The target was large ribosomal subunit protein bL9 from Bacillota, a component of the bacterial ribosome. Its binding site spanned helices, strands and loops, and combined a patch of nonpolar side chains with many charged ones.

Target sequence: MKVILLKDVKKVGKADELKEVSDGYARNFLIPKGLAMAASPANLKAYEQEMQKRAANEAELKKQAEKTAEELKGVTLEFQLSQGAGGHVFGTISSKQIAVALAQKGFPVEKRKIMMTDPVDSLGTTKVKIDLYHGQVIGEVDVHVSAKN

The starting binder was a helical miniprotein of 93 residues: MLSEEEQFRRAREFLEEVFDDERFFRRLVEGVAREGGYDPEYVERLRREEGDFDRFAEAFLFNVRIRGIAPPELTRRTLRFILEFAEEVRREA

Predicted complex (target, then binder):
Amino acid sequence: MKVILLKDVKKVGKADELKEVSDGYARNFLIPKGLAMAASPANLKAYEQEMQKRAANEAELKKQAEKTAEELKGVTLEFQLSQGAGGHVFGTISSKQIAVALAQKGFPVEKRKIMMTDPVDSLGTTKVKIDLYHGQVIGEVDVHVSAKN
Amino acid sequence: MLSEEEQFRRAREFLEEVFDDERFFRRLVEGVAREGGYDPEYVERLRREEGDFDRFAEAFLFNVRIRGIAPPELTRRTLRFILEFAEEVRREA
């Protein structure tokens, strides 16, 4: 019989998966223990409706992320850093500052989505990657740093 | 009165607030185990899974919906706990 798992079950599957198992295993163990529910016609219909809603929402979010990634190609964030007598650049541009600047441009993103290993500490343009959807859609924005003499 | 969809939206917002806070996340896990019948190890596994908060939230909240297929009150009880706990955490912050 088909069952919808409510919890992870070793050697059967993970929570929320639809699985086919023996009738005895389902009726005498999985269902009485609260590990699964029977995939009755009503339960299966409700489950499939929730799966469809999840898939549609995920597809819409990914589509919005792809649009944002395309729009970011035309965006440059402008920053200034101080430069000393020896040509030394003082200060850095952090992911927090980039997130704020992006929000001001109409692209609100969490700073944790900005894929920076080190803050920007050089003059010129640095391409900064942004995780826009679960690592599947990566945007890039130009961060241009000029000297504030 | 909040619609179910608005409750899920607010629950997701709060889950993000506590996702990286070990103390509050442990209290969240204990509460959903009590109110939603969750195995604490299942919730911790979702947190540790490859990915990030977005993957955790999508998987966990989908499971909250699935558990409410039969009986429907499990979704409501789990959401009620999360939203009440959100108010408690924000008062402590």

Every structure and outcome described here was computed, and none was measured.

In the starting model, the binder's fourth helix supplied most of the interface. Its Phe62, Ile66 and Ile69 lay along the target helix that carries Tyr47 and Glu50, while its Asn63 and Arg67 formed hydrogen bonds to target Asp16 and the backbone of target Leu6, respectively. At the start of the fourth helix, binder Phe53, Asp54 and Arg55 faced a polar region made up of target Glu110, Arg112, Lys113 and His134. Each set of swaps was made on the working design, meaning the best design up to that point.

With Phe62Leu+Ile66Met, the modelled interface deteriorated sharply. Binder Phe62 had rested against target Asp16, Glu50, Met51 and Arg54, and binder Ile66 against target Tyr47 and Glu50. The variant could not be placed reliably on the target. A broad ring and a rigid branched chain may have fitted this surface better than their replacements, although the two effects were not separated.

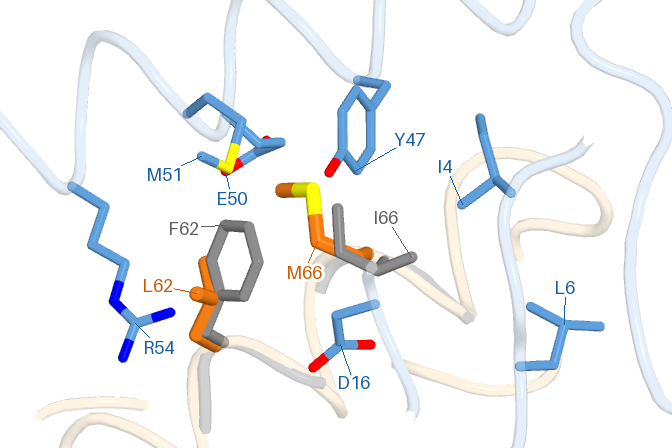
Phe62Leu+Ile66Met is laid onto the earlier pose, with old side chains in gray, new ones in orange and target residues, including Tyr47, Glu50 and Arg54, in blue. These views use one predicted model apiece and draw its polar contacts as dashes; the description keeps to bonds found in a majority of the models.

Arg55Lys was predicted to be neutral and was not kept. Lysine still lay against target His134 but lacked the arginine's hydrogen bond to that residue's backbone. In this setting the bond appeared dispensable.

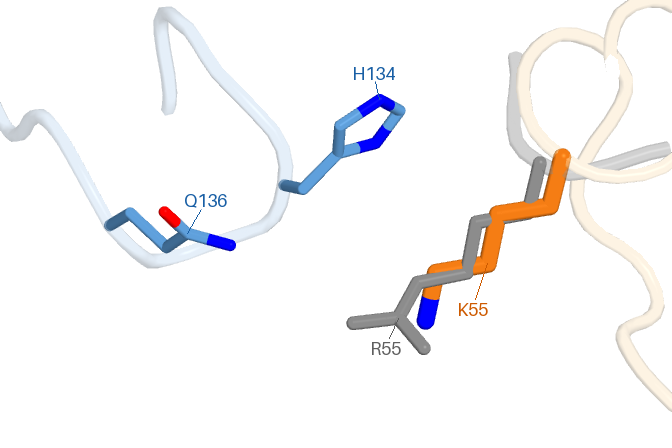
Arg55Lys is shown beside target His134 and Gln136.

Arg67His underperformed badly in silico. The arginine had both touched target Leu6 and bonded to its backbone, whereas the histidine design had no dependable binding mode. Histidine, shorter and mostly uncharged, probably could not reproduce that reach.

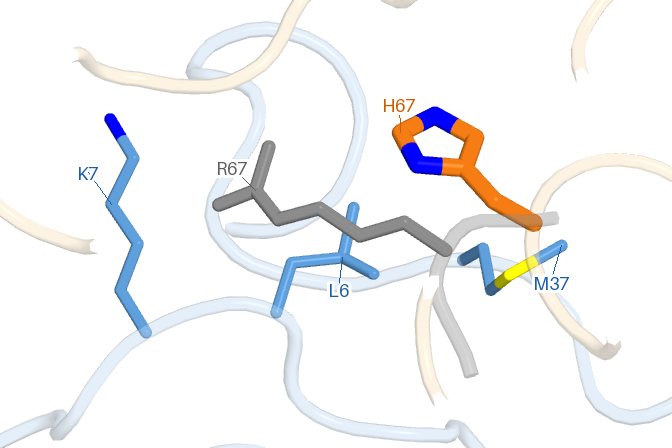
Arg67His is shown with target Leu6, Lys7 and Met37.

Asp54Glu left the modelled interface about as good as before, and the starting design stayed in place. The aspartate's salt bridge to target Lys113 and contact with target His134 were lost, and the longer glutamate sat near the like charge of target Glu110. These contacts did not explain the absence of a penalty.

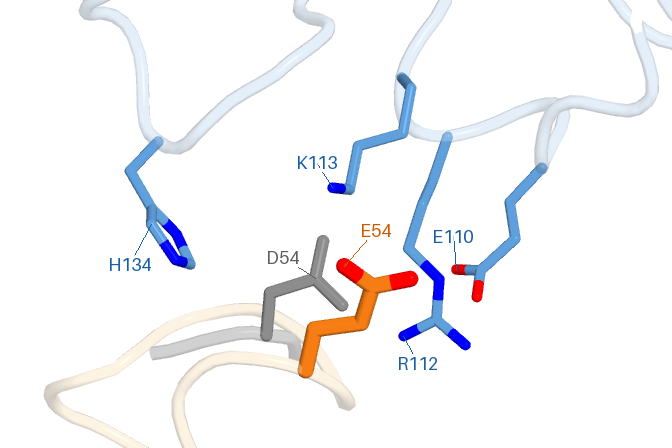
Asp54Glu is shown among target Glu110, Arg112, Lys113 and His134.

Arg45Ile+Phe62Met+Ile66Leu was predicted to be strongly deleterious. Binder Arg45, on the third helix, had formed a salt bridge with target Asp8, which isoleucine cannot make, and the other swaps again reshaped the nonpolar face. No reliable complex emerged. Hydrophobicity alone may have been insufficient at binder positions 62 and 66, but the missing charge could also have contributed.

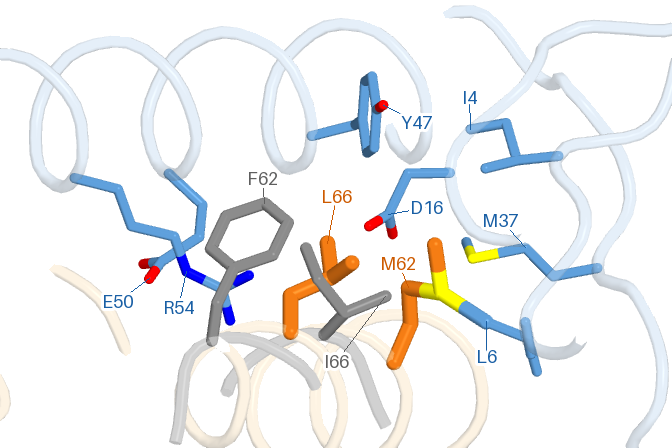
Phe62Met and Ile66Leu are shown near target Asp16, Tyr47, Glu50 and Arg54.

With Phe53Arg, the modelled interface improved, and this became the working design. The phenylalanine had leaned on target Arg112, whereas the arginine lay against target Glu110 and formed a salt bridge with it. Other contacts shifted too. Binder Glu49 paired with target Lys14, and binder Asp52 and Asp54 gained hydrogen bonds to target His134. Binder Asp54 gave up its bridge to target Lys113, and binder Arg55 lost its bond to the His134 backbone, though it still hydrogen-bonded to that residue. The gain plausibly came from a better charge match together with this rearrangement.

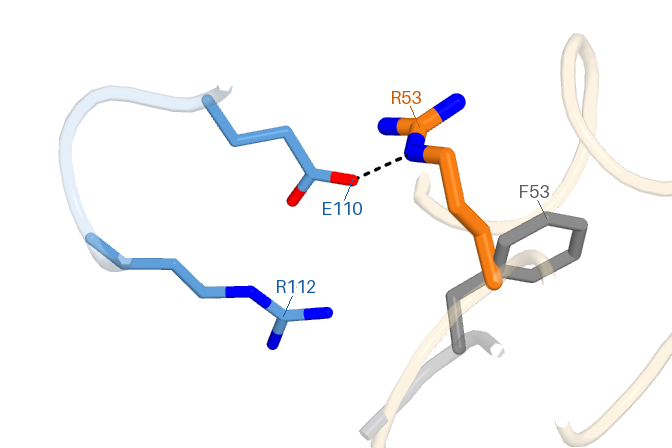
Phe53Arg is shown with target Glu110 and Arg112.

Arg55Lys+Leu74Glu fell far below the new working design in silico. Binder Arg55 had bonded to and rested on target His134, while Leu74, in the binder's fifth helix, had made no lasting target contact. The variant had no well-defined placement, and this design alone could not show which swap was responsible.

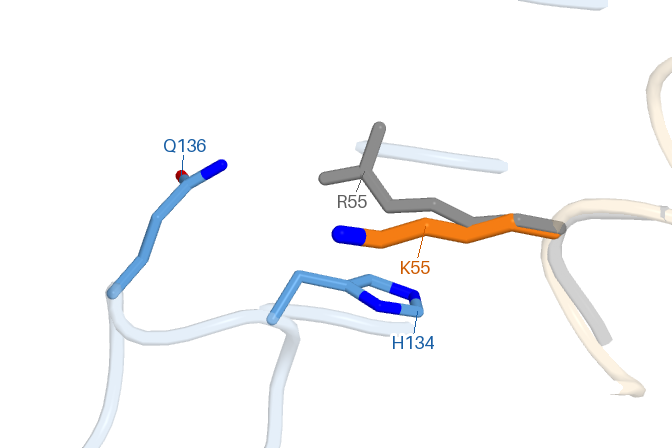
Arg55Lys from the paired swap is overlaid on the earlier pose near target His134 and Gln136.

Arg55Lys by itself was now predicted to be strongly deleterious. It also yielded no reliable complex, so Leu74Glu was not needed to explain the preceding loss. The same swap had been neutral before Phe53Arg, which suggested that the rearranged interface depended more on the arginine's hydrogen bond to target His134.

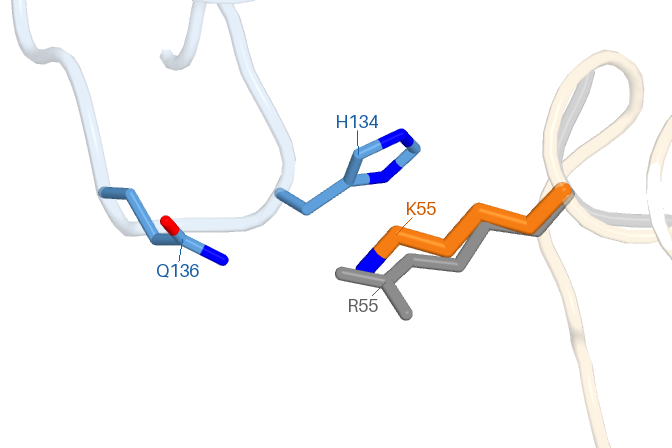
The single swap Arg55Lys is overlaid on the earlier pose beside target His134 and Gln136.

Ile69Val made the modelled interface deteriorate severely. Binder Ile69 had nestled among target Met37, Asn43, Ala46 and Tyr47, and with valine the binder's position became uncertain. Valine is only one carbon smaller, so this patch seemed to require close filling.

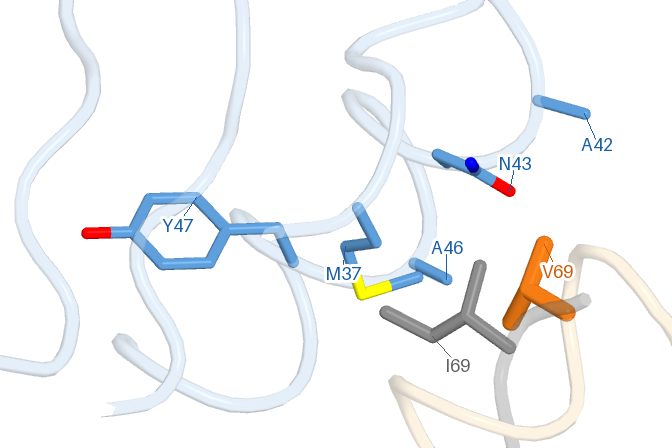
Ile69Val is shown against target Met37, Asn43, Ala46 and Tyr47.

Asp20Asn+Arg45Glu+Asp54Gly underperformed by a wide margin in silico. Neutralizing binder Asp20, in a loop, might have eased repulsion from target Glu110. However, Arg45Glu put an acid where a base had paired with target Asp8, and Asp54Gly replaced a hydrogen-bond partner of target His134 with a residue that tends to weaken helices. Without a trustworthy model of the complex, the cost could not be apportioned.

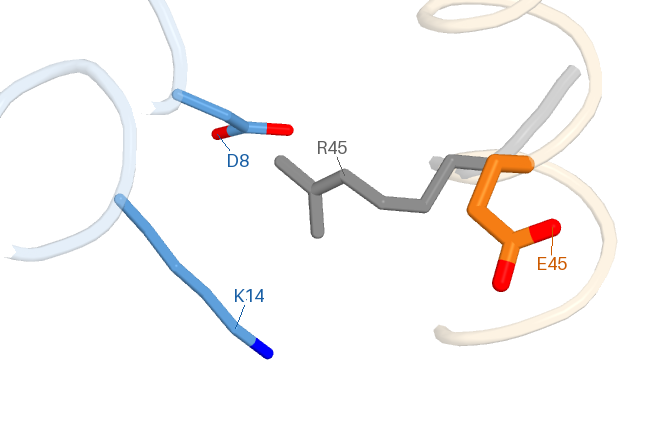
Arg45Glu is superimposed on the earlier pose near target Asp8 and Lys14.

Phe8Leu+Phe25Tyr+Arg55Lys was predicted to be beneficial, and all three swaps were carried forward. Positions 8 and 25, in the binder's first and second helices, had no persistent target contact before or after. Binder Lys55 stayed against target His134 without the hydrogen bond. Elsewhere, binder Tyr42, Arg45 and Arg67 gained close contacts with target Asp8, Lys14 and Leu6, respectively, and binder Glu58 and Arg65 were no longer near like charges on the target. Because Arg55Lys alone had done poorly on the same working design, one or both of the other swaps apparently compensated, perhaps by adjusting how the binder's helices sat together.

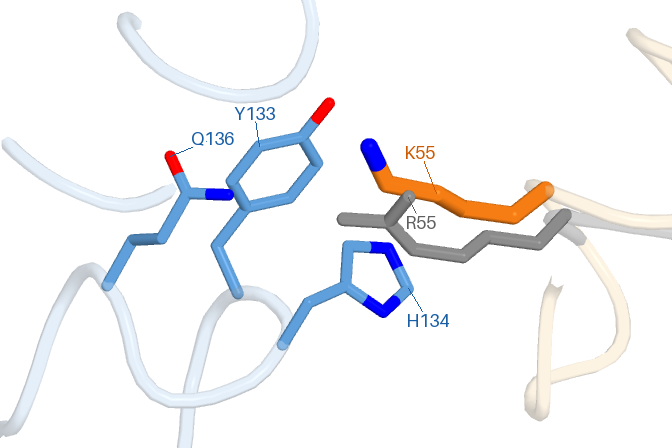
Arg55Lys from the triple swap is shown with target Tyr133, His134 and Gln136.

Pro71Asn+Leu74Glu outperformed that design in silico and replaced it as the working design. Neither binder position, one in a loop and one in the fifth helix, held a steady contact with the target in either model. Nearby, binder Ala70 came to rest on target Met37, and binder Asp20 was no longer close to target Glu110. Less favorably, binder Arg67 approached target Lys7, and binder Glu58 again neared the target's own Glu58. Replacing the proline may have let the end of the fourth helix settle, but neither swap was tested alone.

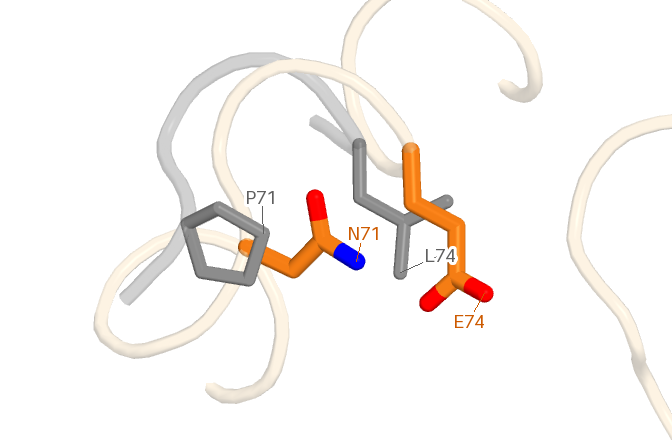
Pro71Asn+Leu74Glu is shown with no target residue close enough to be drawn.

With Ala59Trp+Arg67Val+Ile69Asp, the modelled interface deteriorated greatly. Binder Ala59 had only grazed target Arg54, binder Arg67 had bonded to the backbone of target Leu6, and binder Ile69 had covered target Met37, Asn43 and Ala46. No credible arrangement was found for the variant. Added bulk, a lost hydrogen bond and a charge on a largely nonpolar patch were all possible causes.

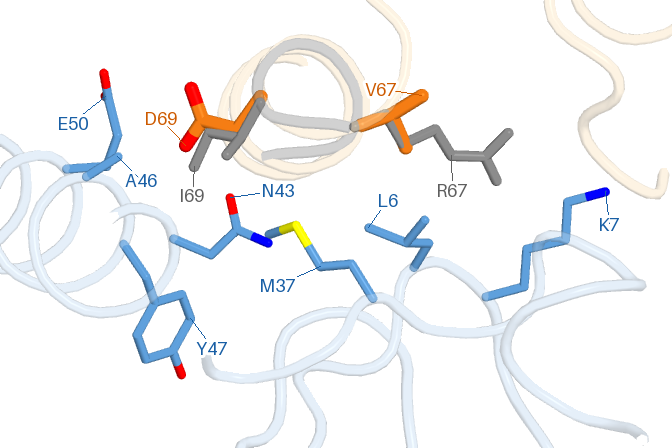
Arg67Val and Ile69Asp are laid onto the earlier pose near target Leu6, Lys7, Met37, Asn43 and Ala46.

Lys55Arg+Glu58Asn+Arg67Ala was predicted to be deleterious, though less drastically. Binder Arg55 regained a hydrogen bond to target His134. Binder Asn58 lost the glutamate's salt bridge to target Arg54 and merely brushed target Asn57 and Leu61, while binder Ala67 scarcely reached target Leu6. The backbone bond to target Lys7 moved from binder Gly37 to Gly36, and binder Gly51 gained one to target Arg112. The losses at positions 58 and 67 presumably outweighed the new bonds.

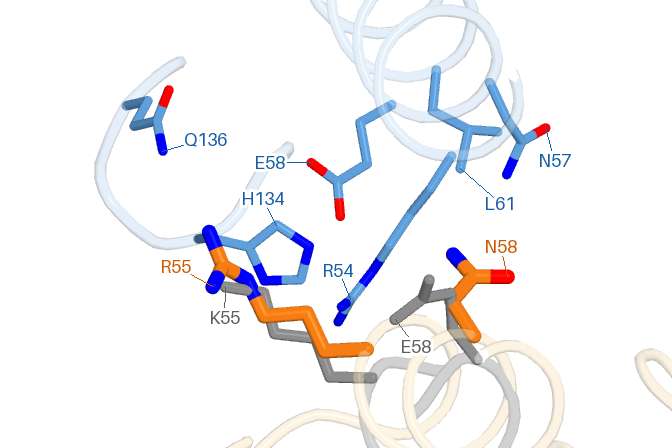
Lys55Arg and Glu58Asn are shown with target Arg54, Asn57, Leu61 and His134.

Asp52Thr underperformed heavily in silico. From the loop before the fourth helix, binder Asp52 had formed salt bridges with target Arg112 and Lys113 and a hydrogen bond with target His134. The threonine design could not be positioned with any certainty, probably because a neutral side chain could not engage the two basic residues in the same way.

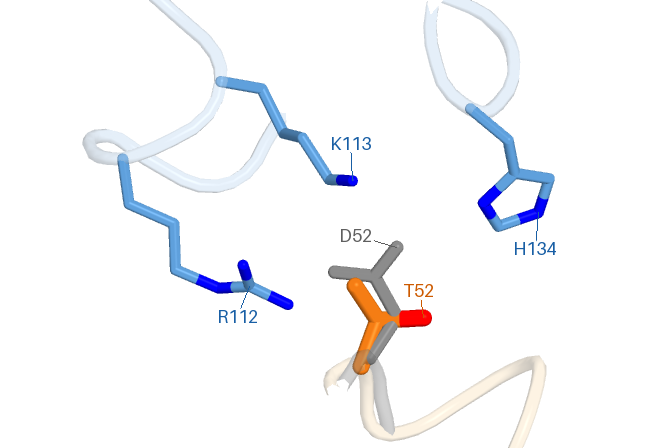
Asp52Thr is shown beside target Arg112, Lys113 and His134.

Lys55Leu was predicted to be highly deleterious. The lysine had lain along target His134, and no reliable binding mode was obtained with leucine. A long, flexible chain with a charged tip may have suited this polar region better than a branched hydrocarbon.

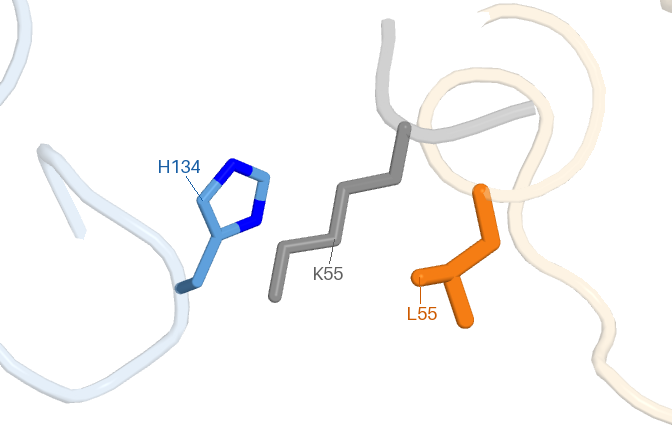
Lys55Leu is shown next to target His134.

The best design overall carried Phe8Leu+Phe25Tyr+Phe53Arg+Arg55Lys+Pro71Asn+Leu74Glu. It far outperformed the starting binder in silico, and its interface was predicted with confidence.

Final sequence: MLSEEEQLRRAREFLEEVFDDERFYRRLVEGVAREGGYDPEYVERLRREEGDRDKFAEAFLFNVRIRGIANPEETRRTLRFILEFAEEVRREA

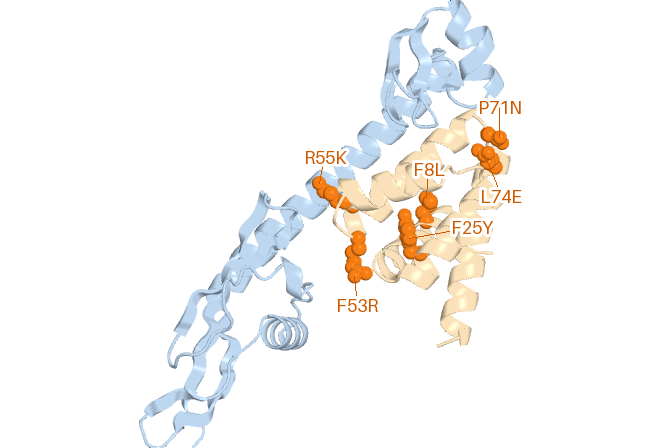
The whole final complex is shown with the target in pale blue, the binder in pale orange and the side chains that differ from the start as orange spheres.

Against this target, the predictions favored a binder helix presenting Phe62, Ile66 and Ile69 to the surface around target Met37, Tyr47, Glu50 and Met51. Every design that altered these residues fared much worse, although only Ile69 was tested alone. Beside them, the favored design kept the long Arg67 for the backbone of target Leu6, and Asn63 for target Asp16.

Around this core, the predictions favored complementary charges, most clearly binder Asp52 for target Arg112 and Lys113, and binder Arg53 for target Glu110. Binder Arg45, Glu49, Glu58 and Arg65 also paired with target Asp8, Lys14, Arg54 and Glu50, respectively, though their separate worth was not established. Binder position 55 suited arginine or lysine against target His134, with lysine depending on the rest of the sequence, and swaps away from the interface helped in combination. The changes to avoid, by these predictions, were shrinking or reshaping the nonpolar anchors, shortening binder Arg67, removing the charge of binder Asp52 and placing leucine at binder position 55.